Q: The target is a helix-turn-helix transcriptional regulator.

Target sequence: MGQVVAALADPTRRRLLDTLAALGEATATRLAEDLPVSRQAIVKHLGVLDRAGLVSHRRAGRESRYTVRPEGLDATARWMRRLASEWDTRLAAVKRIAEAAEGRAGDGSGSGSGSGRNVKSRTQQGS

Starting minibinder: SSSDEEDEDDYADFMNFFNKFSKKDLGRFDQKHFPFGPGPFDQMSLEELETLIDIFMWLYRMTGDKKLKFAAMKVRIRYQIKKAIKLAQ

The two are predicted to dock like this:
Amino acid sequence: MGQVVAALADPTRRRLLDTLAALGEATATRLAEDLPVSRQAIVKHLGVLDRAGLVSHRRAGRESRYTVRPEGLDATARWMRRLASEWDTRLAAVKRIAEAAEGRAGDGSGSGSGSGRNVKSRTQQGS
Amino acid sequence: SSSDEEDEDDYADFMNFFNKFSKKDLGRFDQKHFPFGPGPFDQMSLEELETLIDIFMWLYRMTGDKKLKFAAMKVRIRYQIKKAIKLAQ
Repeated sequence: MGQVVAALADPTRRRLLDTLAALGEATATRLAEDLPVSRQAIVKHLGVLDRAGLVSHRRAGRESRYTVRPEGLDATARWMRRLASEWDTRLAAVKRIAEAAEGRAGDGSGSGSGSGRNVKSRTQQGS
Repeated sequence: SSSDEEDEDDYADFMNFFNKFSKKDLGRFDQKHFPFGPGPFDQMSLEELETLIDIFMWLYRMTGDKKLKFAAMKVRIRYQIKKAIKLAQ
């Protein structure tokens, strides 16, 4: 999955995938008509995307024809959501610590410099 | 669809946490002194975080998966916090 993130980090490769999805199926020559890169560069980008599982290809005549792999996009989306979810666990921990500190400040203790008396102990609705 | 509610709650909770800090306190925000150590996003540069935001938003557009949009928003919060810490140093 790190290979997929690296493949998508390049904005030219994302734009290539956008263009390919809009066309449905295309050769590198056809993609070069719509993108500001050489056909040779597009072949290289398609190779990266193919190794990442984001495109598939078939031979038809003189050039390979490429399509976006929907399964590859879906797998990437699920993996990326899992990464973001792991971060949510850390955010929840930070939130609990901040709420514990806010609760002590809500007791009216003068413990901290910079504690705002105008800061309400509950800025969230319904808590 | 029910898991979208969990992500929205987490985002709202983080924004409420962030809004409790005064502007004065934002300059004191130091990832090393929080009770959890550096995470994978905490080690990323501002440029890498921008790239990650772009990837999440691009995937959201391609798949329609709203959880990716919310993931991008959470990474954007990281970017803003890291930028504020850098400017305060």

A: All structures and binding effects discussed here are computed predictions, not measurements.

Q: The binder's Thr51, in helix 2, rests against target Ala9. Is there any binding benefit from Thr51→Phe?

A: None, it's a predicted liability, so the starting design remains the incumbent. The variant cannot be placed reliably on the target, leaving its contacts unknown. The ring may be too bulky for this spot.

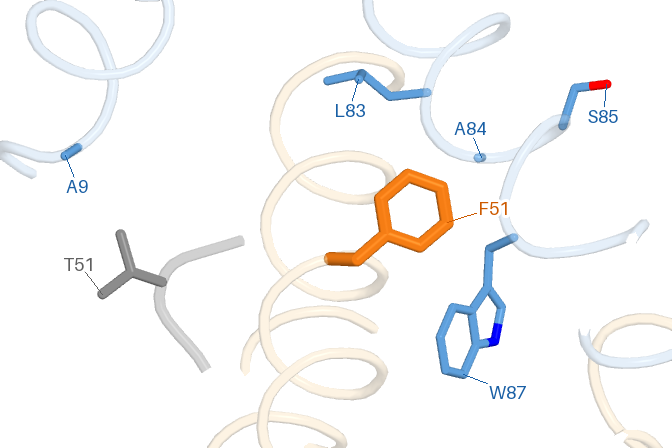
Thr51→Phe, overlaid on the earlier pose, with the old side chain gray, the new one orange, and target Ala9, Leu83, Ala84, Ser85 and Trp87 blue. Throughout, dashed lines are the polar contacts of just the one model drawn; the text goes by what most predictions agree on, which may be fewer bonds.

Q: Asn16, in binder helix 1, has no lasting target contact. If the binder carried Asn16→Asp, would binding get stronger?

A: No, predicted binding stays about the same. Aspartate finds no steady partner either, which probably makes the added charge unimportant.

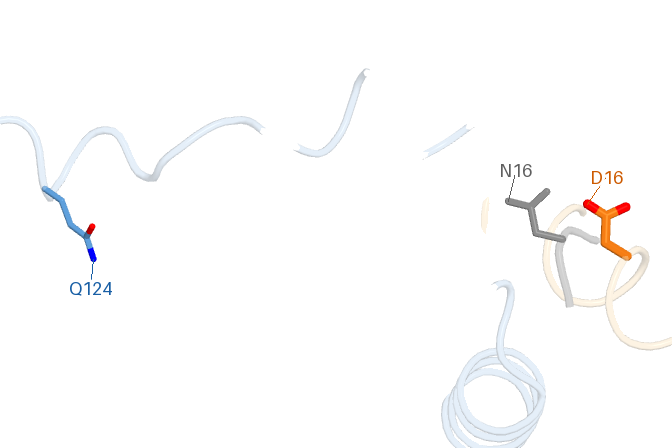
Asn16→Asp, shown with target Gln124.

Q: Phe56, in binder helix 2, lies against target Met80 and Ala84. Would Phe56→Lys help or hurt?

A: Neither, really, in the prediction. Lysine keeps contact with Met80 and hydrogen-bonds to its backbone, perhaps offsetting the lost ring. Phe56 stays.

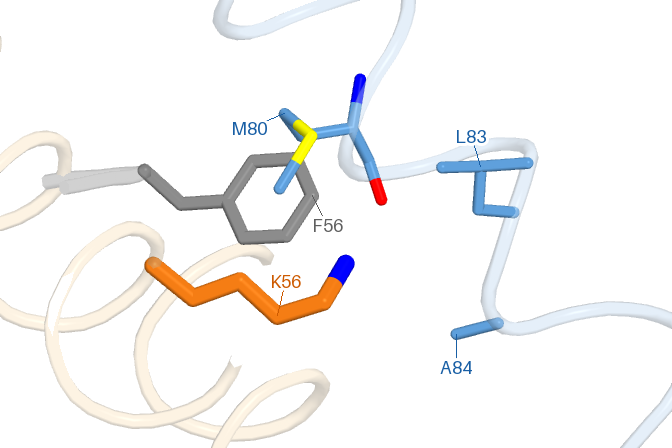
Phe56→Lys, with target Met80, Leu83 and Ala84.

Q: Arg78, in binder helix 3, leans on target Trp87. Is Arg78→Ile a gain, a loss or neutral?

A: A predicted gain, and this variant becomes the incumbent. Isoleucine touches target Leu91 as well as Trp87, and a branched hydrocarbon plausibly suits that nonpolar patch better than a charged side chain. The backbone hydrogen bond to target Arg90 also passes from binder Gly37 to Pro35.

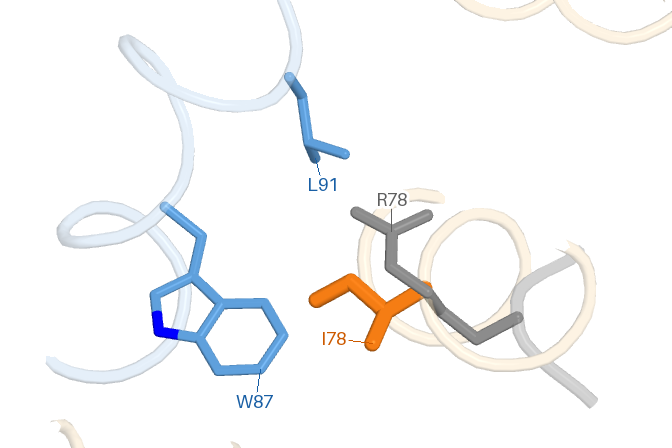
Arg78→Ile, with target Trp87 and Leu91.

Q: In the binder's loop, Pro35 meets target Arg90 and Val94, and Phe41 meets Leu83 and Trp87. In helix 3, Lys67 touches target Arg81, and Ile78 touches Trp87 and Leu91. Any benefit from combining Pro35→Asn, Phe41→Leu, Lys67→Glu and Ile78→Glu?

A: None, the set is a predicted liability and is dropped. The binder shifts, and Asn35 and Glu78 have no steady contacts, while Leu41 keeps target Trp87 and Glu67 keeps Arg81. Placing a charge at the nonpolar patch is a plausible cause, but no single change can be blamed.

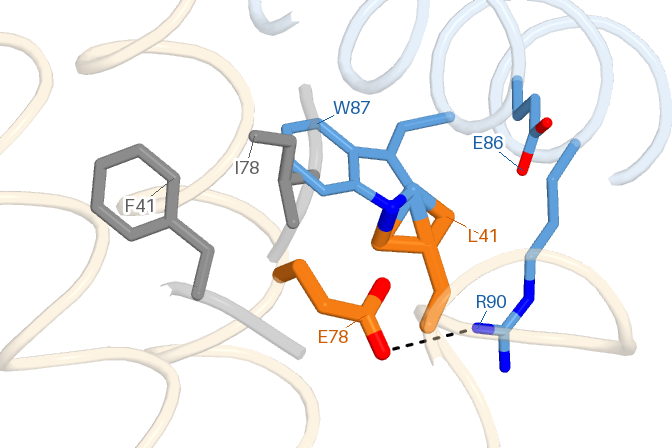
Phe41→Leu and Ile78→Glu, with the old binder overlaid on the new pose, beside target Glu86, Trp87 and Arg90.

Q: Binder Asp13, in helix 1, only grazes target Lys95. Among the binder's loop residues, Phe21 touches target Ala98, Phe34 touches Val94, and Phe41 touches Leu83 and Trp87. Would Asp13→Phe, Phe21→His, Phe34→Val and Phe41→Leu together strengthen binding?

A: Yes, it is predicted to get stronger, and all four enter the incumbent. Phe13 lies across target Lys95, Ala98 and Glu99, and His21 hydrogen-bonds to target Glu102. Val34 reaches target Trp87 as well as Val94, while Leu41 keeps the old partners. Elsewhere, binder Asp10 gains a salt bridge to target Lys95, and binder Asp42 a hydrogen bond to Trp87. Fuller coverage of this helical surface may explain the gain, but the credit belongs to the group.

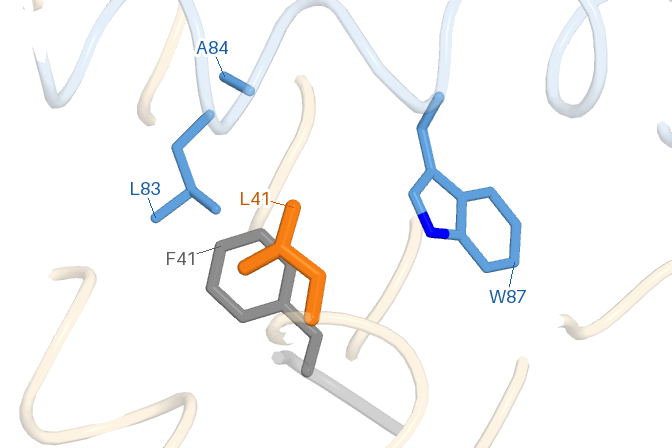
Phe41→Leu, with target Leu83, Ala84 and Trp87.

Q: Asp9, in binder helix 1, has no stable partner on the target. Would Asp9→Glu help or hurt?

A: Neither, by the prediction. Glutamate carries the same charge a little farther out and still makes no lasting contact.

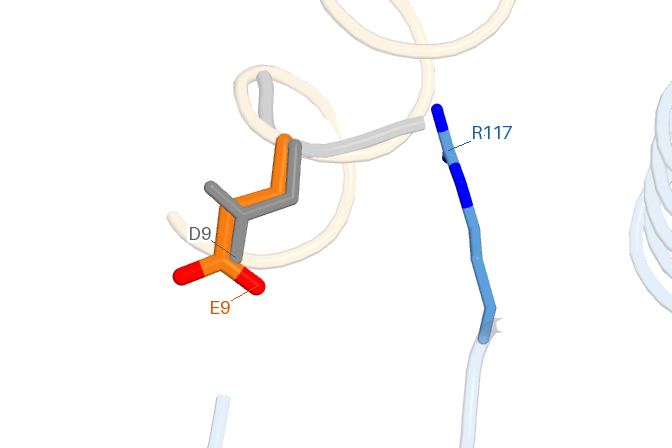
Asp9→Glu, shown with target Arg117.

Q: Binder Lys67 sits against target Arg81. Is Lys67→Arg a gain, a loss or neutral?

A: Neutral, as modelled. Arginine keeps the contact but holds its positive charge near that of Arg81, so it probably offers nothing over lysine.

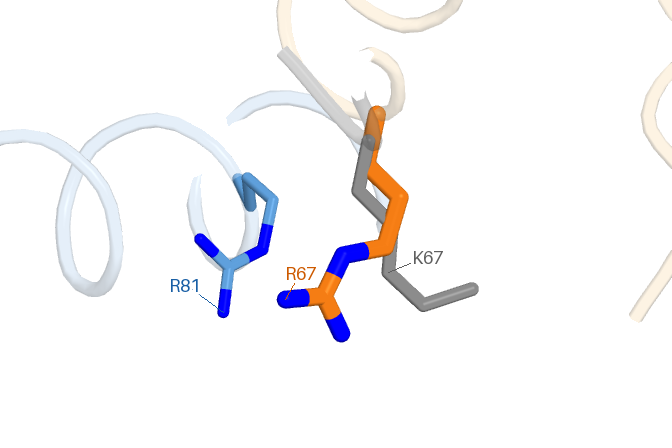
Lys67→Arg, with target Arg81.

Q: Binder Phe56 now rests on target Met80. Any benefit from Phe56→Leu?

A: No predicted benefit, no harm. Leucine also touches Met80. Nearby binder residues gain some contacts and lose others, which may cancel out.

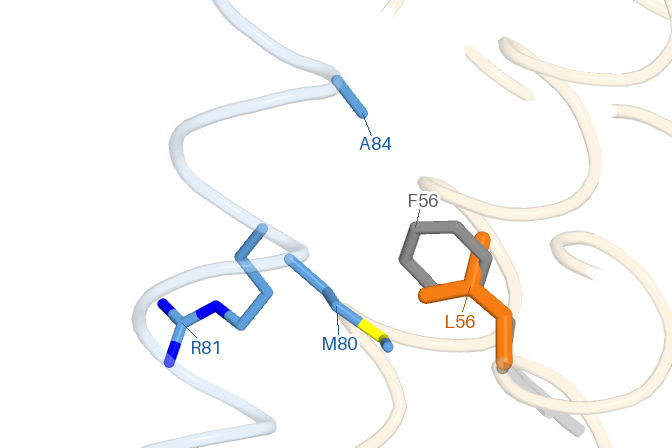
Phe56→Leu, with target Met80, Arg81 and Ala84.

Q: Ala71, in binder helix 3, just brushes target Ala84. With Ala71→Leu, would binding get stronger?

A: No, it is expected to weaken, so alanine stays. Leucine reaches target Arg81, but binder Asp65 and Leu68 stop packing against that residue. The larger side chain seems to displace its neighbours.

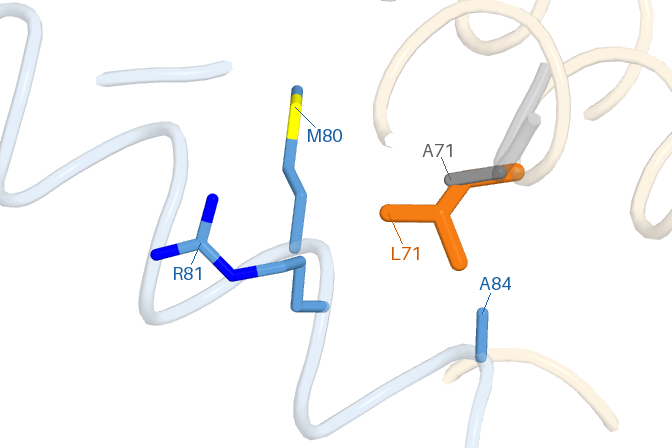
Ala71→Leu, with target Met80, Arg81 and Ala84.

Q: Asp65, in the loop before binder helix 3, forms a salt bridge with target Arg81. Would Asp65→Lys help or hurt?

A: Neither, really, as computed. Lysine pairs with target Asp74 instead, so one salt bridge apparently substitutes for the other.

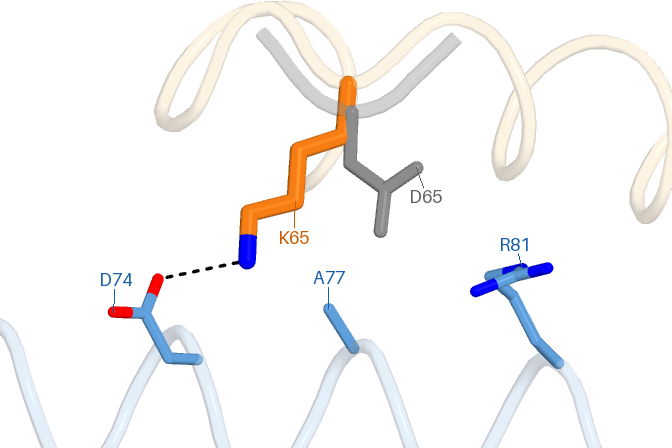
Asp65→Lys, with target Asp74, Ala77 and Arg81.

Q: Asp65→Gln replaces that same partner of target Arg81 with an uncharged residue. Gain, loss or neutral?

A: Neutral in the prediction. Glutamine hydrogen-bonds to target Asp74. With both an acid and a base in reach, this position seems to accept varied polar residues. The incumbent keeps Asp65.

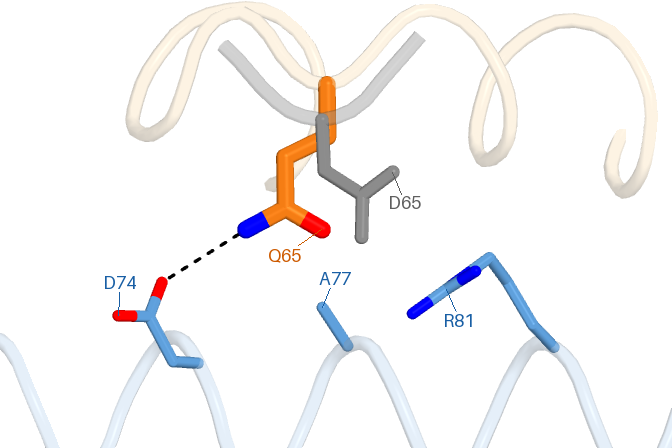
Asp65→Gln, with target Asp74, Ala77 and Arg81.

Q: Binder Lys67 still touches target Arg81. Any benefit from Lys67→Glu alone?

A: No benefit and no harm are predicted. Glutamate lies against Arg81 without forming a salt bridge, despite the opposite charge. Since lysine, arginine and glutamate fare alike, charge probably matters little here.

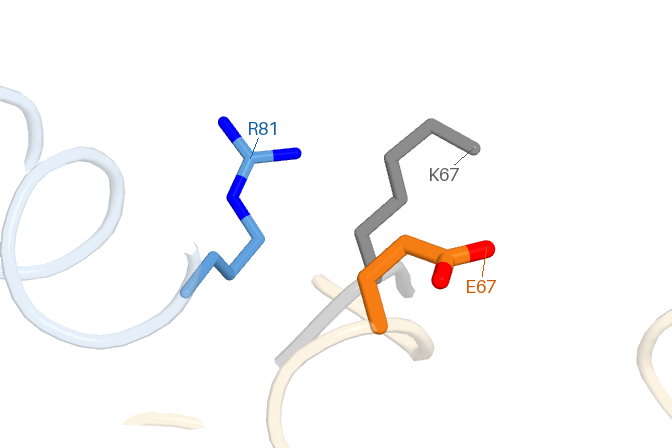
Lys67→Glu, with target Arg81.

Q: Phe14, in binder helix 1, contacts target Val94 and Lys95. If the binder carried Phe14→Leu, would it bind more strongly?

A: No, modelled binding is about the same. Leucine keeps both partners, suggesting that a nonpolar side chain can do this job without a ring.

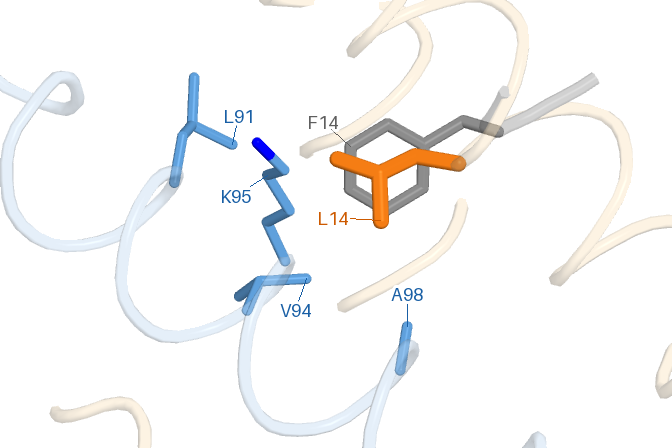
Phe14→Leu, with target Leu91, Val94, Lys95 and Ala98.

Q: Binder Pro35 now only skims target Arg90, and Leu52, in helix 2, lightly touches target Val5, Met80 and Leu83. In binder helix 3, Lys67 meets target Arg81 and Ile77 meets Leu91. Would Pro35→Asn, Leu52→Phe, Lys67→Glu and Ile77→Asp together help or hurt?

A: Hurt, according to the prediction, so the incumbent stands. Phe52 settles against target Val5, Met80, Leu83 and Trp87, but Asn35 has no steady contact and Asp77 hardly reaches Leu91. The binder shifts, and its helix 1 loses contacts, including the salt bridge to target Lys95. Glu67 keeps Arg81 and is neutral alone, so suspicion falls on the other changes, whose effects cannot be separated.

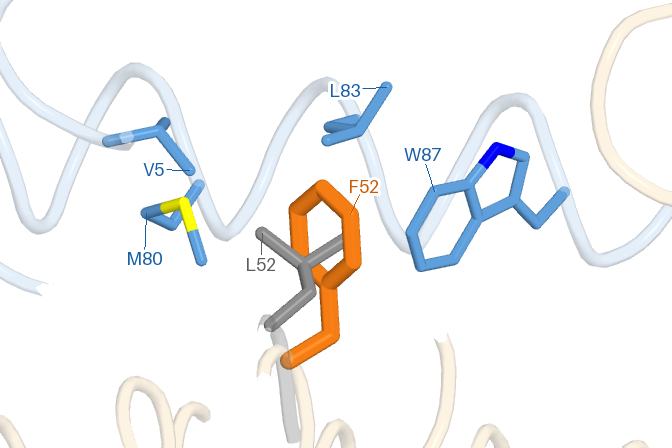
Leu52→Phe, with target Val5, Met80, Leu83 and Trp87.

Q: Back at binder Phe56, against target Met80, is Phe56→Met a gain, a loss or neutral?

A: A predicted gain, giving a new incumbent. Methionine keeps the Met80 contact, while binder Leu52, Ala71 and Lys74 now pack against target Met80, Arg81 and Ala84, respectively. A chain that is both flexible and nonpolar may fit better than a rigid ring, branched leucine or charged lysine. All of them touch Met80, so that contact alone doesn't explain the difference.

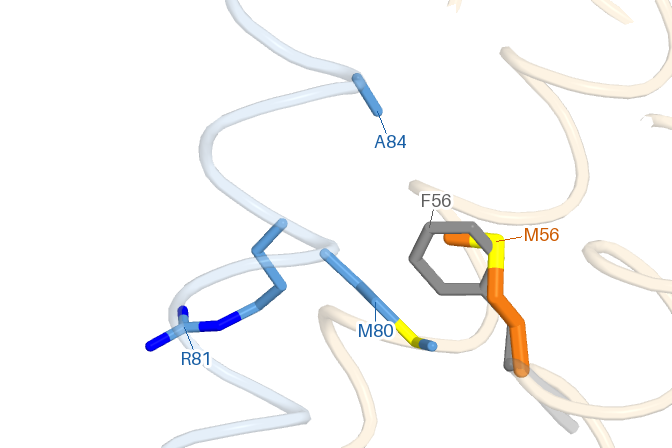
Phe56→Met, with target Met80, Arg81 and Ala84.

Q: Binder Asp9 still lacks a steady contact. Any benefit from Asp9→Glu in this incumbent?

A: No predicted benefit, no harm. Glutamate again finds nothing lasting to hold on the target.

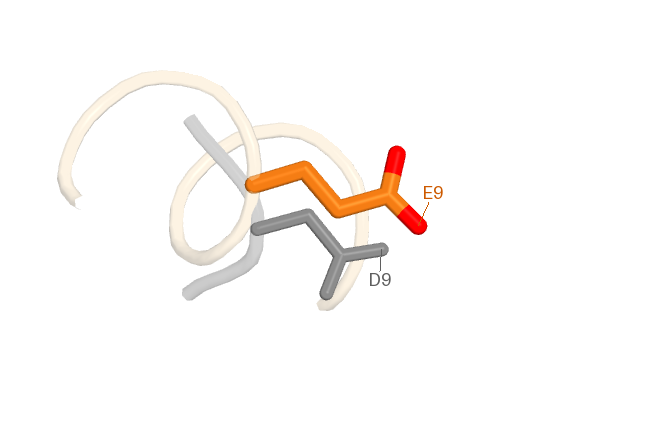
Asp9→Glu, with no target residue near enough to draw.

Q: Leu41, in the binder's loop, nestles against target Leu83 and Trp87. Would Leu41→Gln strengthen binding?

A: No, predicted binding weakens instead, and leucine stays. Glutamine keeps both partners and even hydrogen-bonds to target Glu86. However, binder Val34 and Phe36 lose target Trp87, and binder Pro40 loses Leu83. A polar group here may unsettle the loop's nonpolar packing by more than the new bond repays.

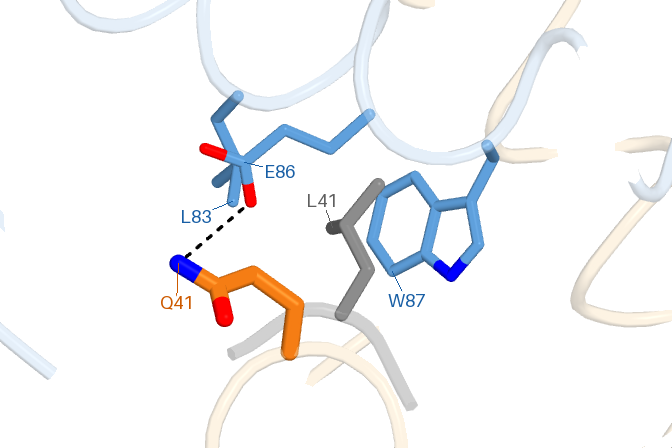
Leu41→Gln, with the old binder overlaid on the new pose, beside target Leu83, Glu86 and Trp87.

Q: Phe36, in the same loop, touches target Trp87. Would Phe36→Ile help or hurt?

A: Neither, really, as modelled. Isoleucine maintains the contact, so nonpolar bulk appears sufficient. Phe36 is retained.

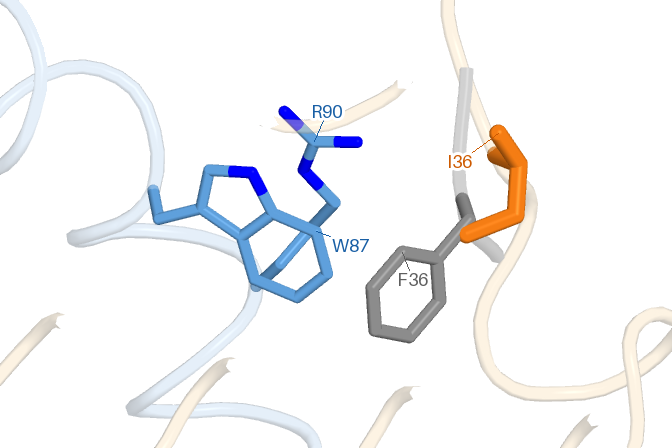
Phe36→Ile, with target Trp87 and Arg90.

Q: Which design is best overall?

A: The incumbent carrying Asp13→Phe, Phe21→His, Phe34→Val, Phe41→Leu, Phe56→Met and Arg78→Ile. Its predicted binding is far better than the starting design's, and its interface is modelled with confidence.

Its sequence: SSSDEEDEDDYAFFMNFFNKHSKKDLGRFDQKHVPFGPGPLDQMSLEELETLIDIMMWLYRMTGDKKLKFAAMKVRIIYQIKKAIKLAQ

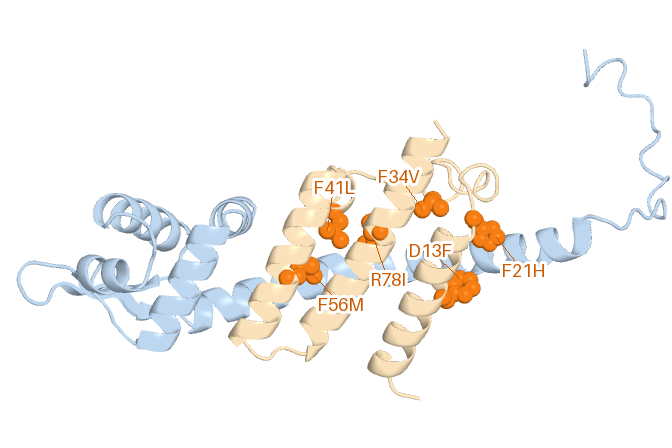
The whole final complex, with the target pale blue, the binder pale orange and side chains that differ from the start as orange spheres.

Q: What does this target want from a binder?

A: The predictions favor nonpolar coverage of its helices. The clearest single preferences are isoleucine at binder position 78, by target Trp87, and methionine at 56, by target Met80. Leucine is preferred to glutamine at binder position 41, against target Leu83 and Trp87.

Binder Ile55, Trp58 and Leu59 cover the patch around target Leu8 and Leu73, while Phe17 and Phe29 cover the area around target Ala98, though no variant tests these residues. Binder Phe13, His21 and Val34 are supported only as part of a group. Salt bridges from binder Asp10 to target Lys95 and from binder Lys74 to target Asp88 accompany the packing. Binder positions 14 and 36 tolerate smaller nonpolar side chains, and 65 and 67 accept either charge.

The predictions argue against bulky residues at binder positions 51 and 71 and, less certainly, against acids at 77 and 78 or asparagine at 35. They also caution against adding a contact that costs neighbouring residues their own.